Scientist: The target is a DUF3805 domain-containing protein from a Clostridiaceae bacterium: MVTFFSPDDEGFRSNVNILVDGGIGEHFTLDEYADLAIEELSSFIENFEQIDFDEFETDNWKGYYIIYTGTYSEYELAWAQVFFMENDNVYIITFASTIDKYEVYISDAEFIAENLVLE

The starting nanobody, numbered sequentially rather than by an antibody scheme, is: QVQLVETGGGLVQPGGSLKLSCAASGSSGSPFKMGWYRQAPGKQRELVATMIGDRPKISEDSVKGRFTISRDNAKNTVYLQMNSLKPEDTAVYYCNARLGIYDPTDYWGQGTQVTVSS

Colleague: All structures and binding changes here are computed predictions, not measurements.

Scientist: Is predicted binding lost with p.Arg55Tyr, in the binder's CDR2?

Colleague: Yes, it declines. Arginine lies against target Phe28 and forms a salt bridge with Glu32. Tyrosine touches target His27 and Phe28 but cannot form that bridge. The pose also shifts, drawing binder Phe32 off target Leu36 and Ala37, so the lost charge need not be the cause.

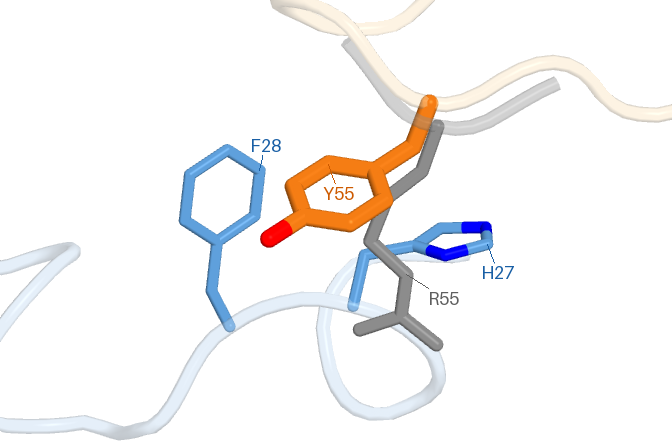
p.Arg55Tyr near target His27 and Phe28, with the old binder overlaid on the new pose (old side chain gray, new orange, target residues blue). Here and below, any dashes link polar atoms that lie close in one sampled model; the description keeps to bonds found in a majority of the models.

Scientist: In CDR3, p.Ile101Met would impair recognition of the target. True?

Colleague: True, recognition is predicted to suffer badly. Isoleucine sits among target Ala37, Leu41, Gln81 and Phe83, where helix meets sheet, and its backbone hydrogen-bonds to Gln81. With methionine, the binder cannot be placed reliably. A longer, more flexible side chain may fit this largely hydrophobic spot poorly.

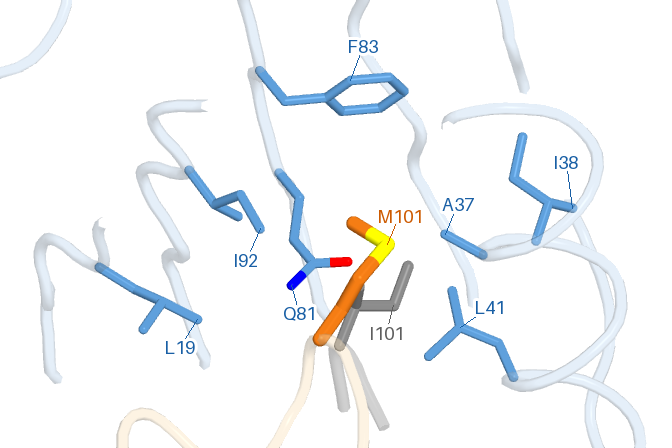
p.Ile101Met amid target residues including Ala37, Leu41, Gln81 and Phe83.

Scientist: How does p.Arg98Phe, also in CDR3, compare with the parent sequence?

Colleague: It is predicted to match it. Phenylalanine keeps arginine's contact with target Leu19 but gives up the salt bridge to Asp21. That bridge seems dispensable, although a new one between binder Lys57 and target Glu26 may compensate.

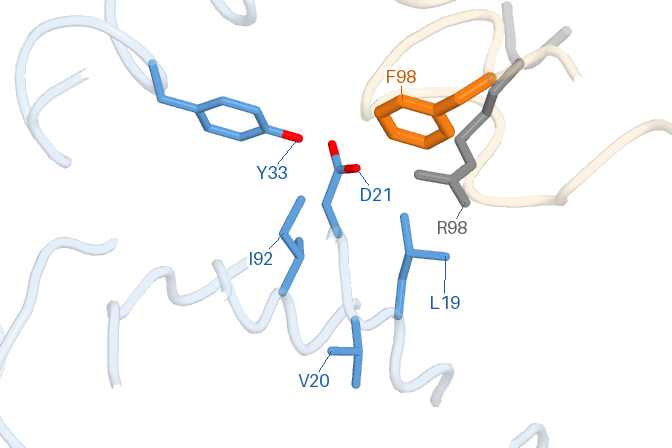
p.Arg98Phe with target Leu19, Val20, Asp21, Tyr33 and Ile92.

Scientist: What is your verdict on p.Tyr102Leu in CDR3: a help, a hindrance, or neither?

Colleague: A predicted hindrance. Tyrosine nestles among target Leu41, Phe44, Ile45, Tyr72 and Trp79, with a backbone hydrogen bond to Trp79. Leucine touches only Leu41 and Trp79, and the shifted pose separates binder Ile101 from target Gln81. Leucine probably underfills this aromatic-rich pocket.

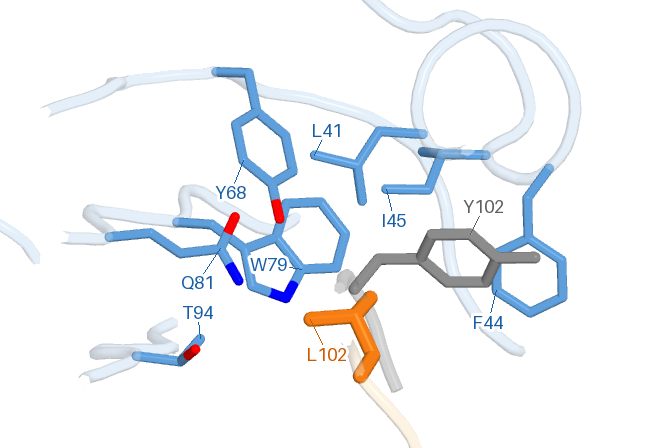
p.Tyr102Leu amid target residues including Leu41, Phe44, Ile45 and Trp79.

Scientist: Is it true that p.Ile101Leu leaves modelled binding unaffected?

Colleague: No, it is expected to drop. Leucine keeps the backbone hydrogen bond to target Gln81 but trades packing against Gln81 and Phe83 for Ile38 and Ile92. Since leucine and isoleucine are the same size, shape appears to matter, perhaps isoleucine's branch next to the backbone, which methionine also lacks.

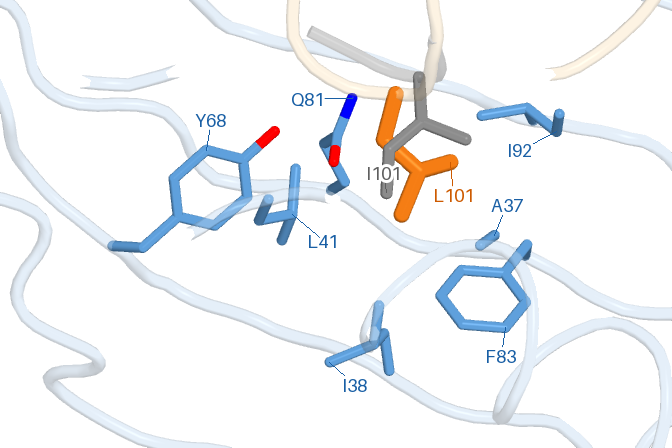
p.Ile101Leu amid target residues including Ile38, Gln81, Phe83 and Ile92.

Scientist: Can I order p.Phe32Ile, in CDR1, without worrying about losing binding?

Colleague: No, predicted binding drops. The phenylalanine ring rests along the target helix at Tyr33, Leu36, Ala37 and Glu40. Isoleucine finds no consistent contact, and as the pose moves, binder Ile101 loses its hydrogen bond to target Gln81. The broad ring may help seat the whole binder.

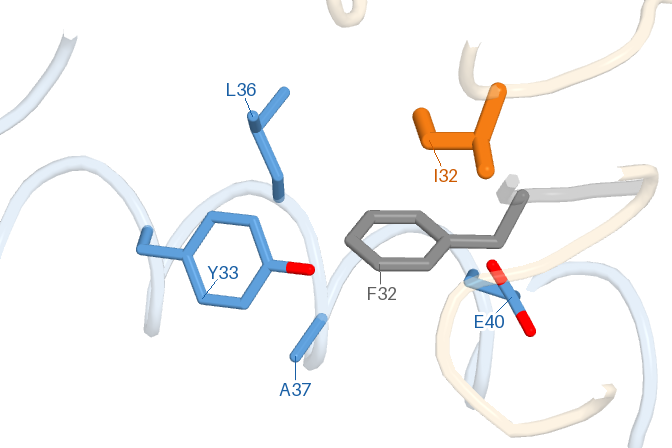
p.Phe32Ile beside target Tyr33, Leu36, Ala37 and Glu40.

Scientist: Is binding expected to be lost with p.Tyr102Val?

Colleague: Yes, computed binding declines sharply, and no dependable pose emerges. Valine is probably far too short to span the pocket from target Leu41 to Tyr72 as tyrosine does.

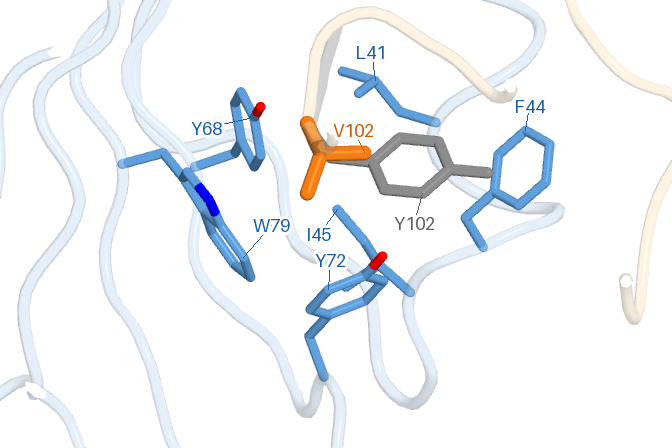
p.Tyr102Val amid target residues including Leu41, Phe44, Tyr72 and Trp79.

Scientist: Suppose I say p.Tyr102Ile would impair recognition. True?

Colleague: True, the predicted impairment is severe. This variant has no trustworthy pose either, so its contacts are unknown. With leucine, valine and isoleucine all falling short, hydrophobicity alone seems insufficient in tyrosine's pocket, which likely needs a large, flat ring.

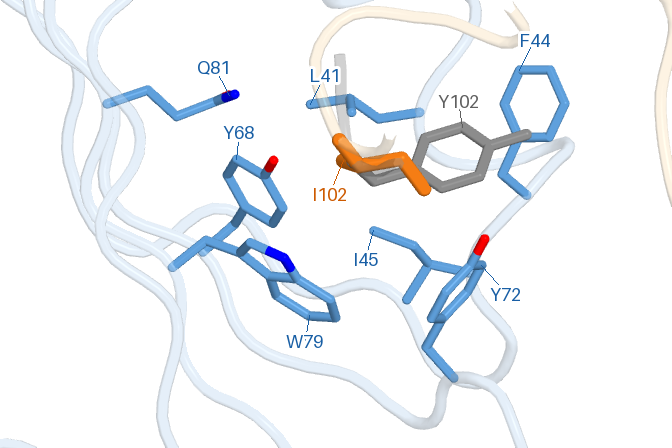
p.Tyr102Ile amid target residues including Phe44, Ile45, Tyr72 and Trp79.

Scientist: Evaluate p.Arg98His against the parent sequence.

Colleague: They come out about level in the predictions. Histidine still touches target Leu19 and replaces the salt bridge to Asp21 with a hydrogen bond, plausibly covering much of arginine's role. Elsewhere, binder Arg55 loses its bridge to target Glu32, while binder Ile101 reaches target Ile92. The mutation is not carried forward.

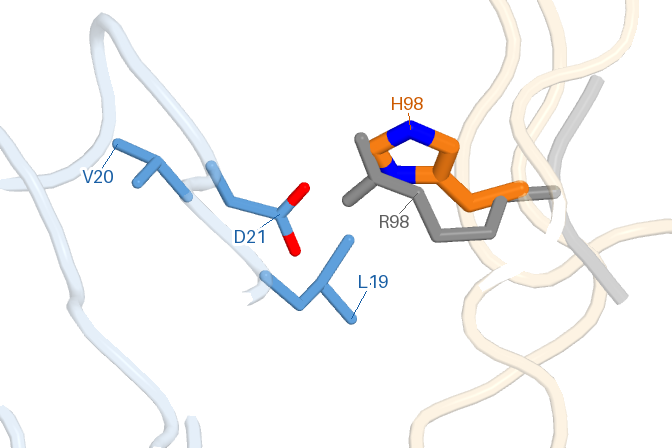
p.Arg98His beside target Leu19, Val20 and Asp21.

Scientist: Would you call p.Arg98Asn a help, a hindrance, or neither?

Colleague: A major hindrance, as modelled, with no credible placement of the binder. Arginine, phenylalanine and histidine all cover target Leu19. Small, polar asparagine may be unable to, suggesting that covering this strand matters more than charge.

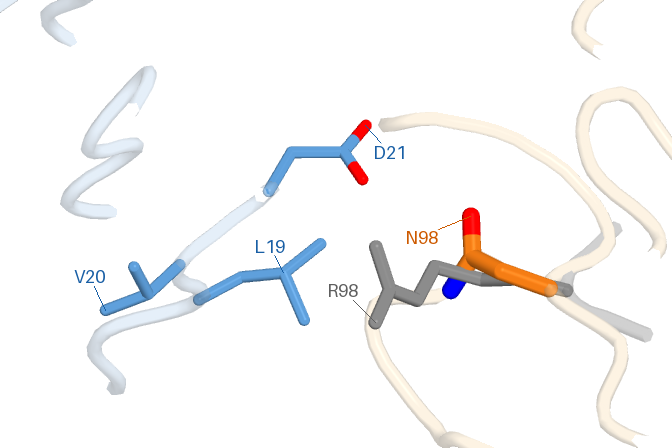
p.Arg98Asn beside target Leu19, Val20 and Asp21.

Scientist: Would p.Asp103Lys, in CDR3, leave predicted binding unaffected?

Colleague: No, it is expected to fall steeply. Aspartate rests against target Tyr72 and hydrogen-bonds to it, whereas the lysine variant has no reliable pose. Lysine is longer, oppositely charged and unable to accept a hydrogen bond, and any of these could be responsible.

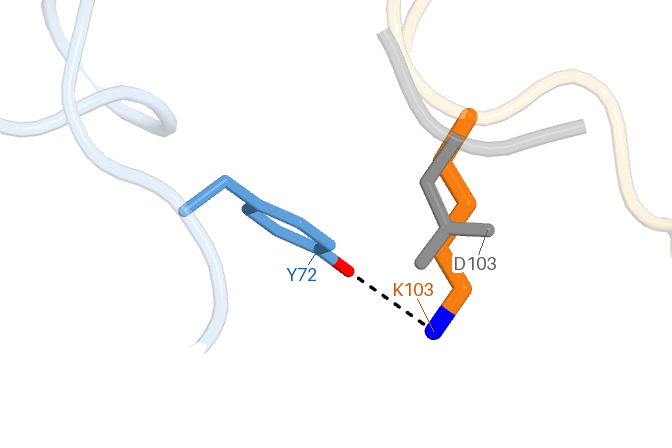
p.Asp103Lys next to target Tyr72.

Scientist: Can I order p.Arg55Gln without fear of losing binding?

Colleague: No, binding is predicted to drop. Glutamine stays against target Phe28 but lacks the salt bridge to Glu32, and binder Pro104 leaves target Met1. No new contact appears to offset those losses. The parent sequence is still the starting one.

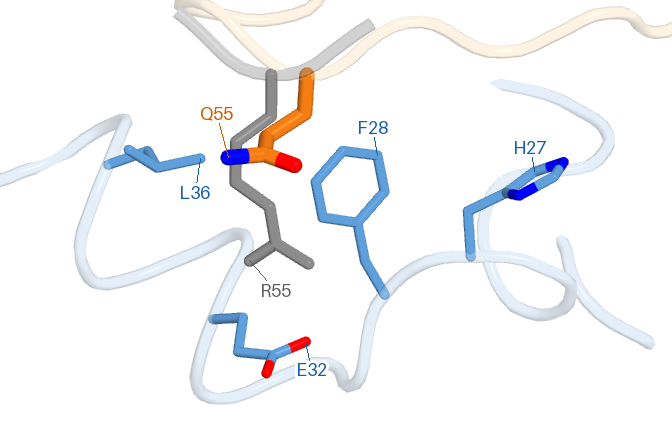
p.Arg55Gln with target His27, Phe28, Glu32 and Leu36.

Scientist: Is modelled binding lost with p.Lys57Thr, in CDR2?

Colleague: No, it improves, and this variant becomes the parent sequence. Lysine runs along target Gly23, Ile24 and His27 and hydrogen-bonds to the backbone of Gly22. Threonine instead touches Ile24 and Phe28, with a backbone hydrogen bond to His27. Binder Ile52 also gains target Asp21 and Ile24, so the shorter side chain may let CDR2 settle more snugly against this loop.

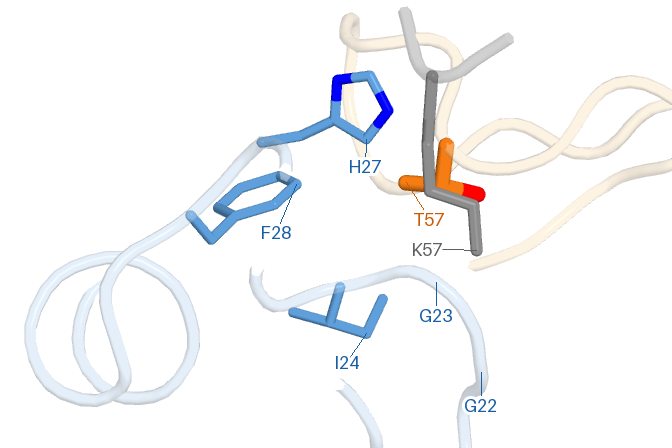
p.Lys57Thr along target Gly22, Gly23, Ile24, His27 and Phe28.

Scientist: Adding p.Phe32Pro would impair recognition. True?

Colleague: True, and the predicted loss is large. Proline touches target Glu40 and Phe44, abandoning the ring's patch on Tyr33, Leu36 and Ala37. Binder Ile52 and Thr57 also lose target Ile24. As with isoleucine here, the missing ring is a likely cause, and proline may additionally distort CDR1.

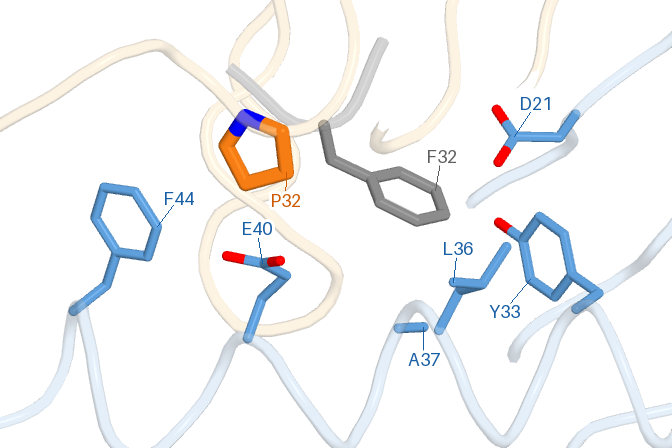
p.Phe32Pro amid target residues including Tyr33, Leu36, Ala37, Glu40 and Phe44.

Scientist: How does p.Arg55Thr fare against the parent sequence?

Colleague: It is predicted to outperform it, and joins p.Lys57Thr in the parent sequence. Arginine here touches target Phe28, bridges to Glu32 and hydrogen-bonds to the backbone of His27. Threonine simply lies against His27 and Phe28, so the contacts alone don't explain the gain. Its compact, branched shape may suit this loop better than tyrosine or glutamine, but those variants carry binder Lys57, which clouds the comparison.

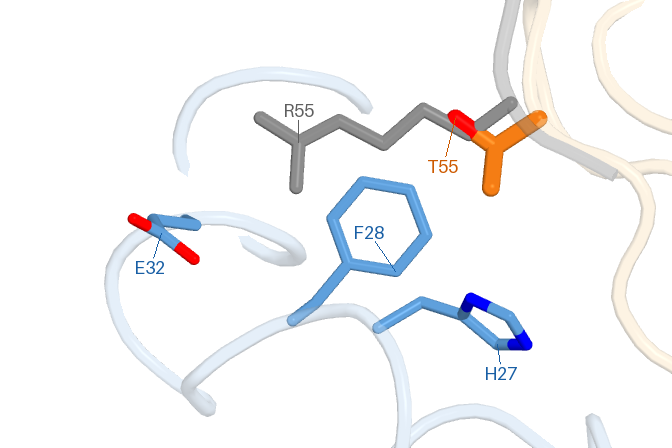
p.Arg55Thr beside target His27, Phe28 and Glu32.

Scientist: Your verdict on p.Ile52Val in CDR2: help, hindrance, or neither?

Colleague: Neither, really, in the prediction. Valine, one carbon smaller, swaps contact with target Phe28 for Ile24. Exchanging one hydrophobic neighbor for another seems an even trade, and the parent sequence keeps isoleucine.

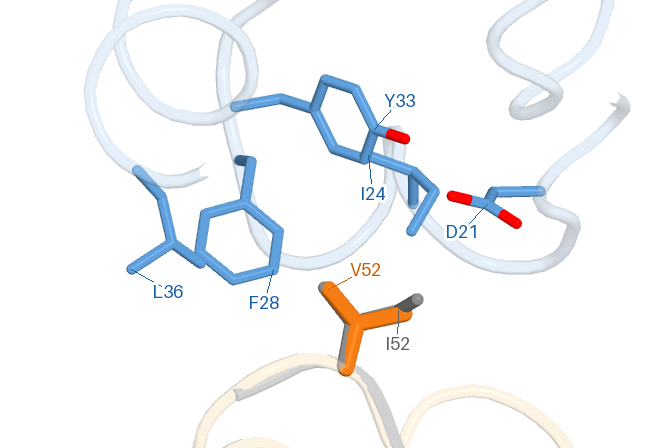
p.Ile52Val with target Asp21, Ile24, Phe28, Tyr33 and Leu36.

Scientist: Is it true that p.Gly53Leu, next along CDR2, leaves computed binding unaffected?

Colleague: No, it is predicted to plunge. Glycine only grazes target Leu36, while leucine presses against Phe28 and Leu36. But the binder shifts, pulling its Phe32 off target Leu36 and Ala37 and its Thr55 off target Phe28. The added bulk seems to displace more useful contacts.

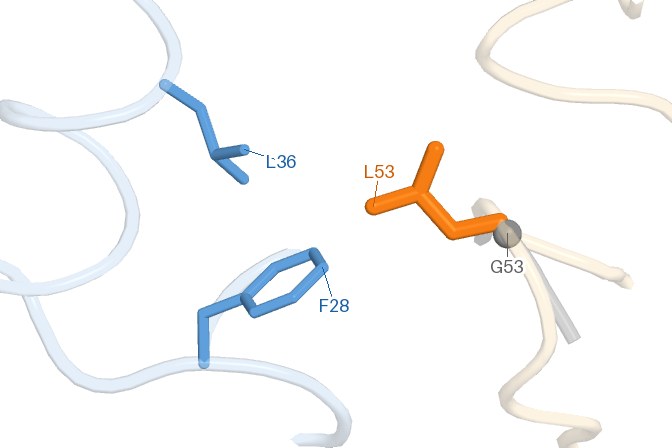
p.Gly53Leu near target Phe28 and Leu36, with the old binder overlaid on the new pose.

Scientist: Can I order p.Pro56Arg, also in CDR2, without worrying about binding?

Colleague: No, expect a large drop. Proline makes a backbone hydrogen bond to target His27. Arginine bonds to the backbone of His27 and touches Phe28, but binder Thr55 loses both of those residues, and binder Ile58 moves off target Gly22. Proline's rigidity may hold CDR2 in a suitable shape.

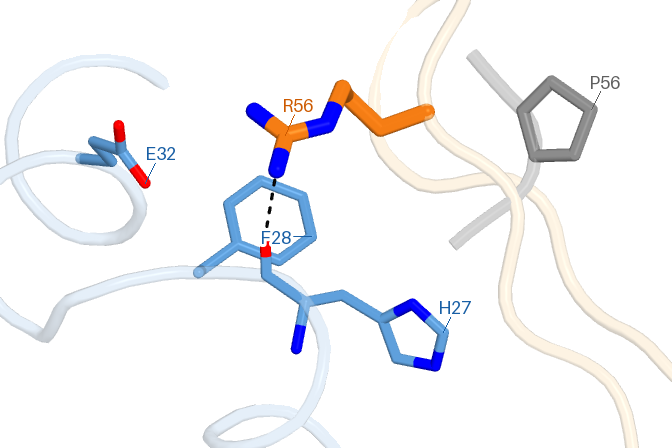
p.Pro56Arg near target His27, Phe28 and Glu32, with the old binder overlaid on the new pose.

Scientist: Which design comes out best overall?

Colleague: The one carrying p.Arg55Thr and p.Lys57Thr. Its interface is confidently modelled, and its predicted binding is far better than the start's. Its sequence is: QVQLVETGGGLVQPGGSLKLSCAASGSSGSPFKMGWYRQAPGKQRELVATMIGDTPTISEDSVKGRFTISRDNAKNTVYLQMNSLKPEDTAVYYCNARLGIYDPTDYWGQGTQVTVSS

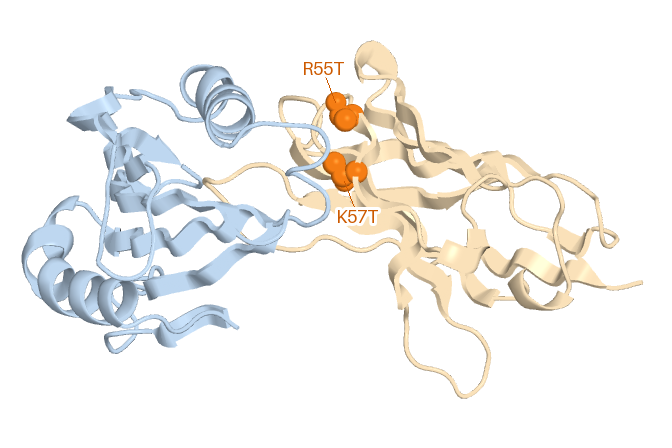
The final complex, with the target pale blue, the binder pale orange, and the side chains from p.Arg55Thr and p.Lys57Thr as orange spheres.

Scientist: So what does this target want from a binder?

Colleague: The predictions favor precisely shaped hydrophobic anchors: binder Ile101 between the target's helix and sheet, Tyr102 in the pocket around target Phe44 and Trp79, and binder Phe32 along the helix. They also favor keeping binder Asp103 against target Tyr72, and a side chain at binder position 98 big enough to cover target Leu19, whether arginine, phenylalanine or histidine.

Against the target loop around His27 and Phe28, they favor a compact CDR2, with isoleucine or valine at 52, Gly53, and threonines flanking Pro56. They argue against replacing the aromatic anchors with aliphatic residues, reshaping Ile101, putting asparagine at 98 or lysine at 103, and adding bulk at 53 or 56, even when that bulk makes new contacts.